Antibody variants against a CopC domain-containing protein

The target is a CopC domain-containing protein from Halomonadaceae: MVALVLALSLLSQTLWAHAHITDTHPPDGALLEQAPDTLVLQFDSPIRITQFDVSGPQGAVELSEDPTGPLAEEHTAMPAAALKAGDYQVVWRGIAEDGHTMSGDYRFTIQE

The starting antibody Fv, with its heavy (HC) and light (LC) chains each numbered sequentially: VH: QVQLQESGPGLVKPSQTLSLTCSFSGFSLSDSNYGIGWIRQPSGKGLEWLAYIYAEDQKFYNPSLKSRLTISKDTSKNQVSLKITSVTAADTAVYFCARTIDLYFDYWGQGTLVTVSS VL: DIQMTQSTSSLSASVGDRVTITCRASQRIDNDLAWYQQKPGKAVKLLIYYASRLQSGVPSRFSGSGSGTDYTLTISSLQQEDFATYFCQQYFNLPTTFGQGTKLEIK

Co-folded model of the target and the binder:
Amino acid sequence: MVALVLALSLLSQTLWAHAHITDTHPPDGALLEQAPDTLVLQFDSPIRITQFDVSGPQGAVELSEDPTGPLAEEHTAMPAAALKAGDYQVVWRGIAEDGHTMSGDYRFTIQE
Amino acid sequence: QVQLQESGPGLVKPSQTLSLTCSFSGFSLSDSNYGIGWIRQPSGKGLEWLAYIYAEDQKFYNPSLKSRLTISKDTSKNQVSLKITSVTAADTAVYFCARTIDLYFDYWGQGTLVTVSS
Amino acid sequence: DIQMTQSTSSLSASVGDRVTITCRASQRIDNDLAWYQQKPGKAVKLLIYYASRLQSGVPSRFSGSGSGTDYTLTISSLQQEDFATYFCQQYFNLPTTFGQGTKLEIK
């Protein structure tokens, strides 16, 4: 009886705390043979993305589609030009519906 | 050029509602990830955050004041309003509006003094 | 709520000095920290965001450093126009909170 009530209470608290990132495209640590056309963040609840920075072998990557702004579960960015071979890092920040800030990064490598 | 300007009543009697307006130019809330925040500073004291408002009408309030605060926007006029109900002498302060993207404030208005006095 | 403490309320220094101003958070804030300059009669000015990033148009003599709970603003060679009050802000958790300020007086 007590253990079940405690488990339900803990579940309630985690569901109300903040958005959790569930997936990225490319996947974190991916080693790719082809440049991706899009960069994607996926969350389990709506979040406002306030920073989305991409860096690669030639420095900052310009985007033609910027994922910042709207409150959503999925955020998509598009590079302005095809990404060249090398190592990339995406750094992001966001504001969950309840006002908690969140941040993270992921990396991928394009082979050639 | 980014500019923000606060306007308010100057003097408000206790128990009344304080209404403030932030008029801004050089950016829009409808076409950007910008927000507007309100911050106040009592004389000789520190800064206290009151509220944020972003596009899609996403709002955040300081929990200590939430029951008394209402923030709203008129995107077509580039204006944001803040109302504070049931004011007391503790609400006497300089009130600032400021622009934000990531919860820090990159451009501020000059501030407007509001005095709560009978 | 996260409390921000600036242990020094007032600081005197001479033109050309290296000045540091400190800010301590009551818990870790993952570098979600900004520094502001406030002068009487002027709009508040953002100097530093993300603990160490210099805002566009801010002189390079200003820098920020720190991590976890302890952060510093450094002015490498103090100028006459740097007479002001300096505040830190954490924006890691709401409510976003400010330090009480450090007034820098130039001898």

Every structure and outcome below is a computed prediction, unverified by experiment.

Q: What is the verdict on HC Y54→Q/A55→D, with the starting design as the reference?

A: Highly detrimental, by prediction. In the reference, HC Y54 rests against target R48 and I95, and the HC A55 backbone hydrogen-bonds to that arginine. The mutant has no reliable modelled placement. Losing the ring may be responsible, but the two edits cannot be separated.

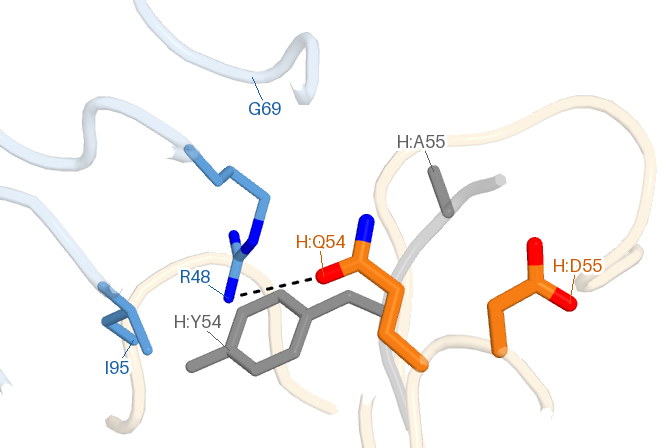
HC Y54→Q/A55→D near target R48, G69 and I95, with old side chains gray, new ones orange and target residues blue. The close-ups each come from a single predicted structure, whose polar contacts are dashed; the text follows the consensus of the predictions, so the two can differ.

Q: Is HC Y54→F/D102→N a gain or a loss for binding?

A: A large predicted loss, with no trustworthy complex. Phenylalanine keeps the ring and drops only the hydroxyl. HC D102 hydrogen-bonds to target T50 and forms a salt bridge with target R93, a pairing that neutral asparagine cannot make. Either edit could be costly.

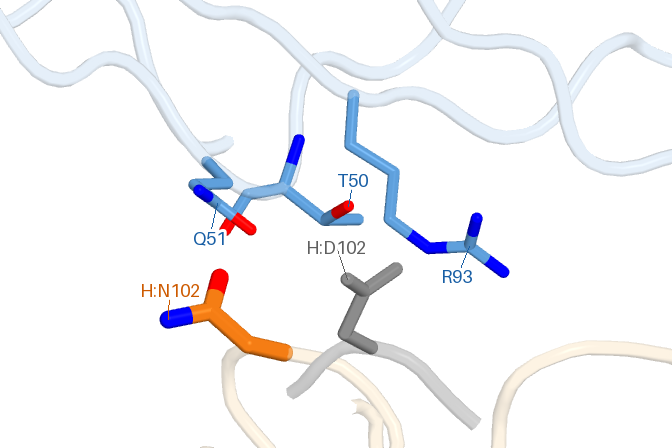
HC D102→N beside target T50, Q51 and R93.

Q: Is LC Y91→N/N93→T predicted to bind more strongly?

A: No, it appears comparable, and the reference stays. The old residues only graze target R93, H100 and T101. LC N91 gains a hydrogen bond from its backbone to target R93, with no evident net benefit, while LC T93 remains marginal.

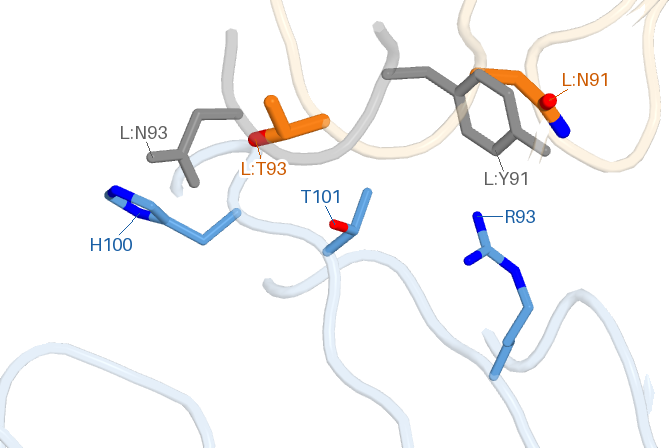
LC Y91→N/N93→T near target R93, H100 and T101.

Q: Compared with the reference, does HC E56→R/I101→L improve binding?

A: No, predicted binding declines sharply, and no dependable pose emerges. HC E56 forms a salt bridge with target R48, so an arginine there probably turns attraction into repulsion. Leucine may also disturb the fit of HC I101 against target T50.

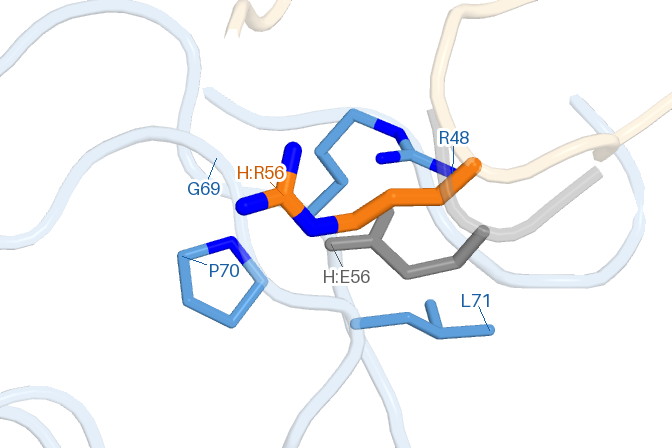
HC E56→R beside target R48, G69, P70 and L71.

Q: True or false: with HC N33→F and LC Y91→R/N93→S, the antibody binds less well than the reference.

A: True, far less well in the model, which cannot place it with confidence. Phenylalanine cannot reproduce the hydrogen bond from HC N33 to target T68, and LC R91 would put a positive charge near target R93. Both are plausible causes.

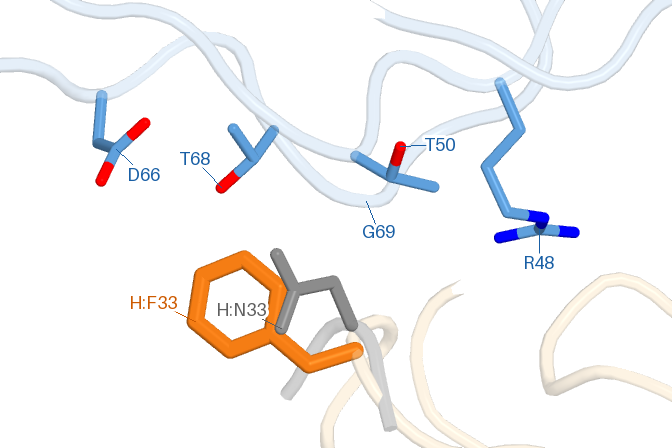
HC N33→F among target R48, T50, D66, T68 and G69.

Q: Does HC S32→H/N33→K leave binding intact?

A: Yes, and it is predicted to improve it, so this mutant becomes the reference. HC S32 has no stable contact, whereas histidine lies against target G69 and hydrogen-bonds through its backbone to target R48. That may outweigh the lost bond from HC 33 to target T68 and reduced packing at target P70 and I95.

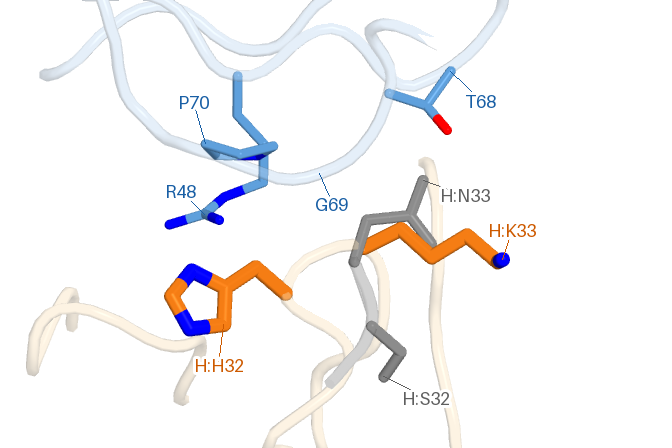
HC S32→H/N33→K near target R48, T68, G69 and P70, with the old binder overlaid on the new pose.

Q: What is the verdict on HC E56→Y with LC L94→H?

A: Strongly detrimental in the prediction, with no settled pose. Tyrosine removes the charge that pairs with target R48, and histidine replaces the nonpolar leucine lying against target G99. Either could unseat the antibody.

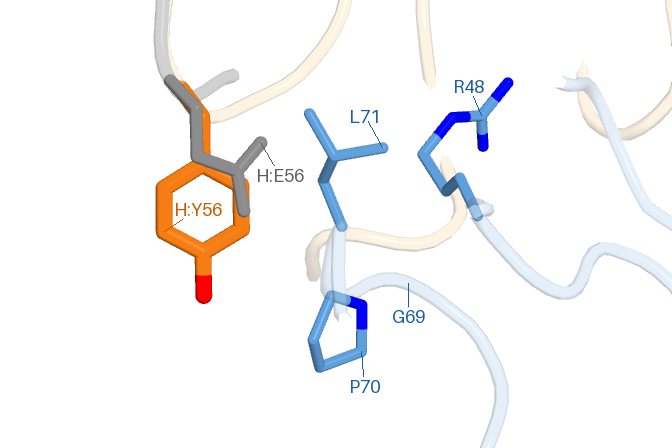
HC E56→Y beside target R48, G69, P70 and L71.

Q: Would you call HC Y54→N with LC Y50→L/L94→Y a gain or a loss?

A: A heavy computed loss. The edits replace the HC ring against target R48 and I95, the LC tyrosine bonded to target Q51, and the LC leucine on target G99. Without a credible pose, the damage cannot be assigned among them.

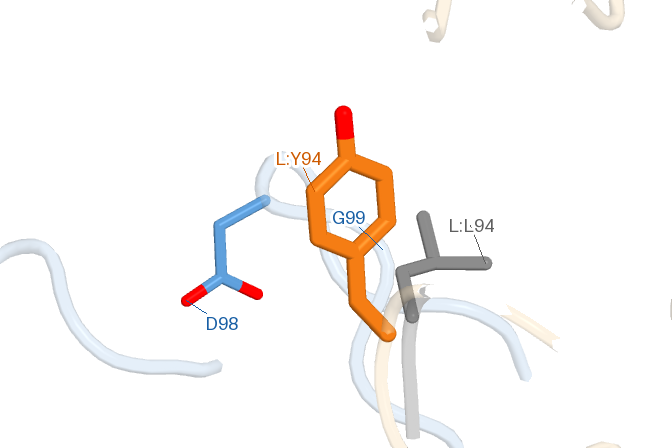
LC L94→Y near target D98 and G99, with the mutant overlaid on the reference pose.

Q: Is HC A55→Q/I101→Q expected to bind more strongly?

A: No, it is expected to bind more weakly. HC Q55 keeps the backbone bond to target R48, and HC Q101 still meets target T50, adding a hydrogen bond to its backbone. The contacts do not explain the decline.

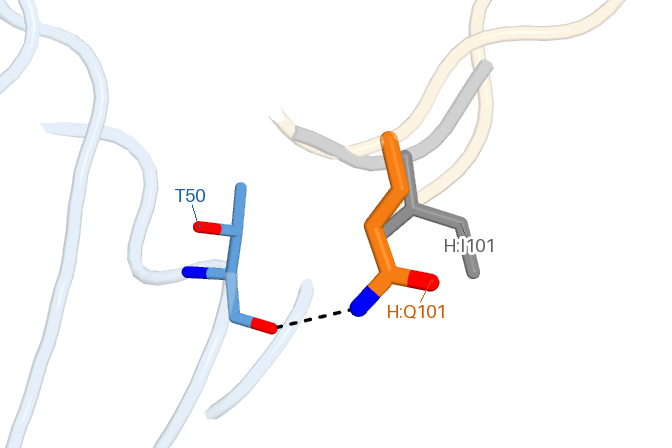
HC I101→Q beside target T50.

Q: Does HC K33→Y with LC R53→T improve on the reference?

A: No, modelled binding falls steeply, leaving no reliable complex. HC K33 only brushes target T68 and G69, as LC R53 does target Q51. Such faint contacts explain little, though a bulky ring may be hard to accommodate at HC 33.

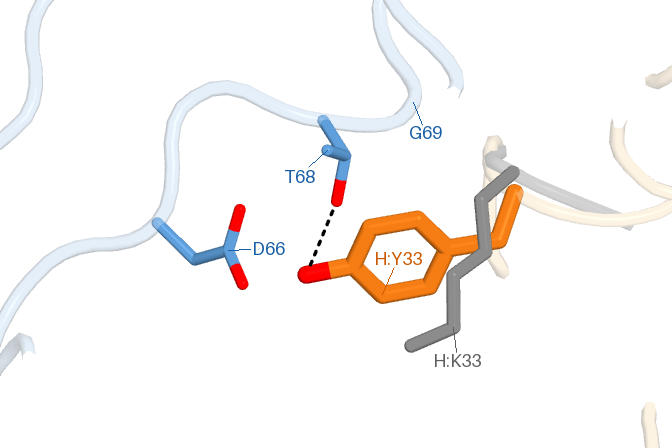
HC K33→Y near target D66, T68 and G69.

Q: True or false: with HC E56→D and LC F92→L, the antibody no longer binds as well.

A: False; it is predicted to bind better and becomes the reference. The shorter HC D56 keeps the salt bridge to target R48 and the bond to the target L71 backbone, and adds packing against target P70. Where LC F92 hardly reaches target T101, leucine nestles against target H100 and makes a backbone-to-backbone hydrogen bond with target T101. Either gain may offset the lost HC A55 bond to target R48.

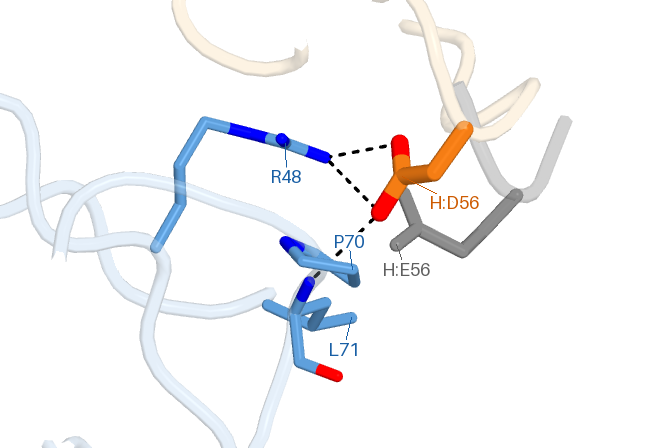
HC E56→D beside target R48, P70 and L71.

Q: Does HC K33→H/D56→V leave binding intact?

A: No, it impairs predicted binding. HC H33 gains hydrogen bonds to target D66 and T68, but HC V56 merely leans on target L71. The lost salt bridge to target R48, along with reduced packing at target T50 and T101, probably costs more than the new contacts return.

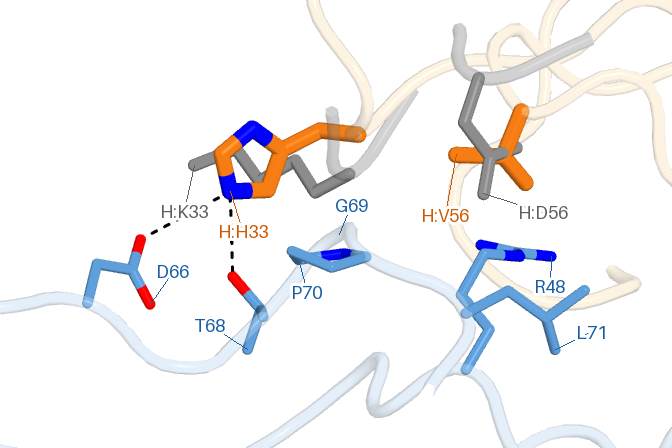
HC K33→H/D56→V among target R48, D66, T68 and L71.

Q: What is the verdict on HC K33→Y/F60→Y?

A: Detrimental, as modelled. HC Y33 makes fuller contact than lysine, at target T50 and T68, and HC Y60 reaches target D98 as well as G99. However, HC Q58 loses its hydrogen bond to target R48, which may matter more than the extra packing.

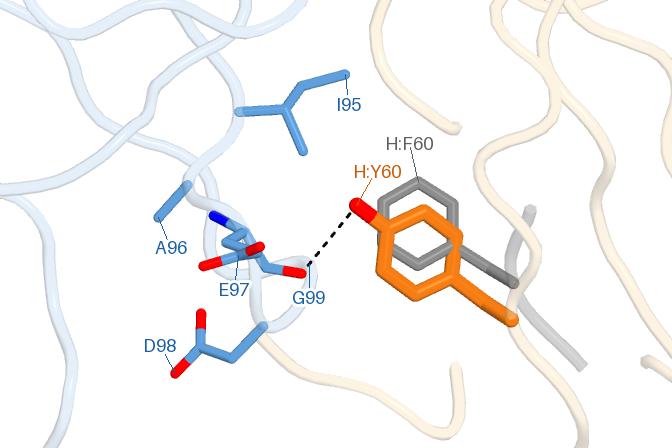
HC F60→Y beside target I95 through G99.

Q: Is LC Y50→N/R53→D a gain or a loss?

A: Seemingly neither; the prediction is a wash, and the reference stays. LC 50 largely withdraws from target R93, and LC 53 loses its faint touch on target Q51. These contacts may contribute little, or the edits may offset each other.

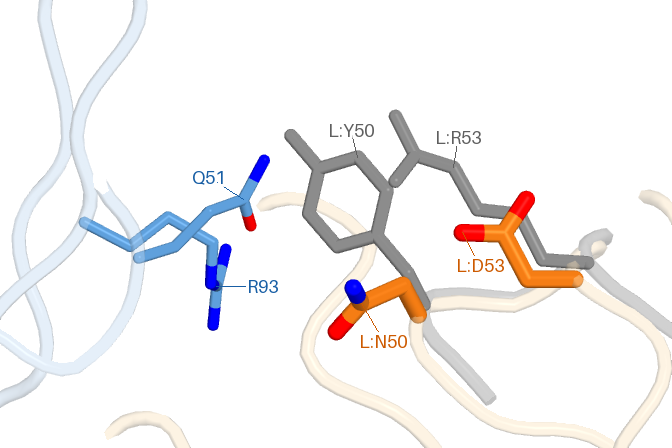
LC Y50→N/R53→D near target Q51 and R93.

Q: Is HC H32→S/K33→L with LC D32→V predicted to bind more strongly?

A: Yes, it appears to, and it becomes the reference. HC S32 keeps the backbone bond to target R48 and adds a hydrogen bond to the target G69 backbone. HC L33 fits against target T50, T68 and G69, where lysine scarcely makes contact, perhaps because leucine suits the threonines' methyl groups. LC V32 trades a salt bridge to target R93 and a hydrogen bond to target T101 for packing against that threonine, to which the LC Y91 backbone now bonds. No single edit can take the credit.

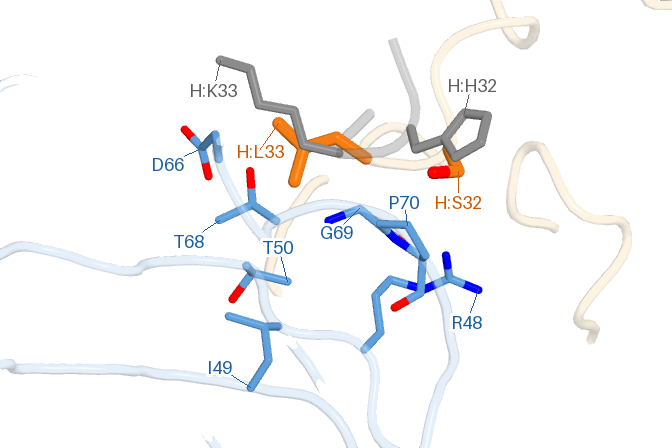
HC H32→S/K33→L among target R48, T50, T68 and G69.

Q: Against the reference, does HC D56→A with LC V32→A improve binding?

A: No, computed binding drops greatly. HC A56 cannot form the salt bridge to target R48, LC A32 no longer reaches target T101, and HC L33 slips away from target T68 and G69. Shortening both side chains seems to loosen both chains' hold.

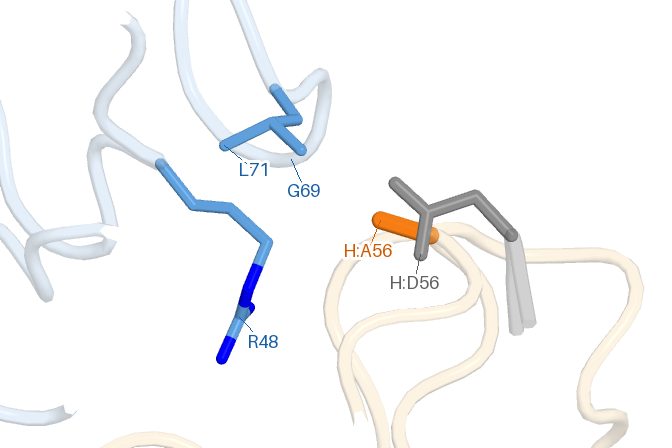
HC D56→A near target R48, G69 and L71.

Q: True or false: with HC D56→E/I101→T, the antibody binds less well than the reference.

A: True, according to the prediction. HC E56 contacts target P70 and L71 but misses the salt bridge to target R48, although glutamate makes it in earlier designs. The smaller HC T101 only skims target T50, and HC L33 loses packing. The decline may therefore reflect the combination.

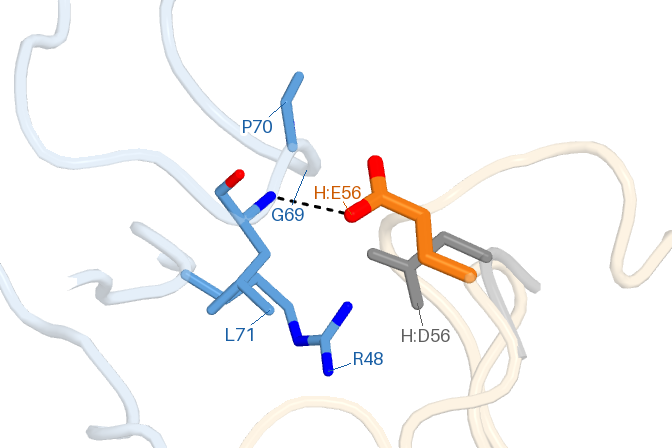
HC D56→E beside target R48, G69, P70 and L71.

Q: Which design is best overall?

A: The one carrying HC N33→L/E56→D and LC D32→V/F92→L, with HC 32 back at serine. It is predicted to bind far better than the start, and its modelled interface is moderately confident.

Its sequence: VH: QVQLQESGPGLVKPSQTLSLTCSFSGFSLSDSLYGIGWIRQPSGKGLEWLAYIYADDQKFYNPSLKSRLTISKDTSKNQVSLKITSVTAADTAVYFCARTIDLYFDYWGQGTLVTVSS VL: DIQMTQSTSSLSASVGDRVTITCRASQRIDNVLAWYQQKPGKAVKLLIYYASRLQSGVPSRFSGSGSGTDYTLTISSLQQEDFATYFCQQYLNLPTTFGQGTKLEIK

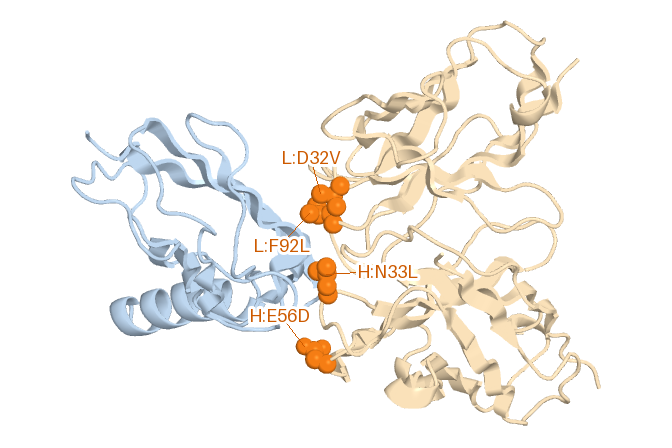
The final complex, with the target pale blue, the binder pale orange and side chains that differ from the start as orange spheres.

Q: What does this target want from a binder?

A: Every mutant combines edits, so preferences at single positions are inferences. The predictions favor surrounding target R48 with an acid at HC 56, preferably aspartate, a tyrosine at HC 54, and hydrogen bonds from HC Q58 and the HC 32 backbone. Around target T50 they favor aliphatic HC L33 and I101, plus a hydrogen bond from HC D102.

Along target I95 to T101, they favor nonpolar packing from HC F60 and L103 and LC V32, L92 and L94, with backbone hydrogen bonds from LC 91 and 92. Salt bridges to target R93 seem dispensable, since the best design has none, and LC 50 and 53 tolerate some change.

They argue against removing the acid at HC 56, replacing HC Y54 or I101, or placing aromatic rings at HC 33 or LC 94.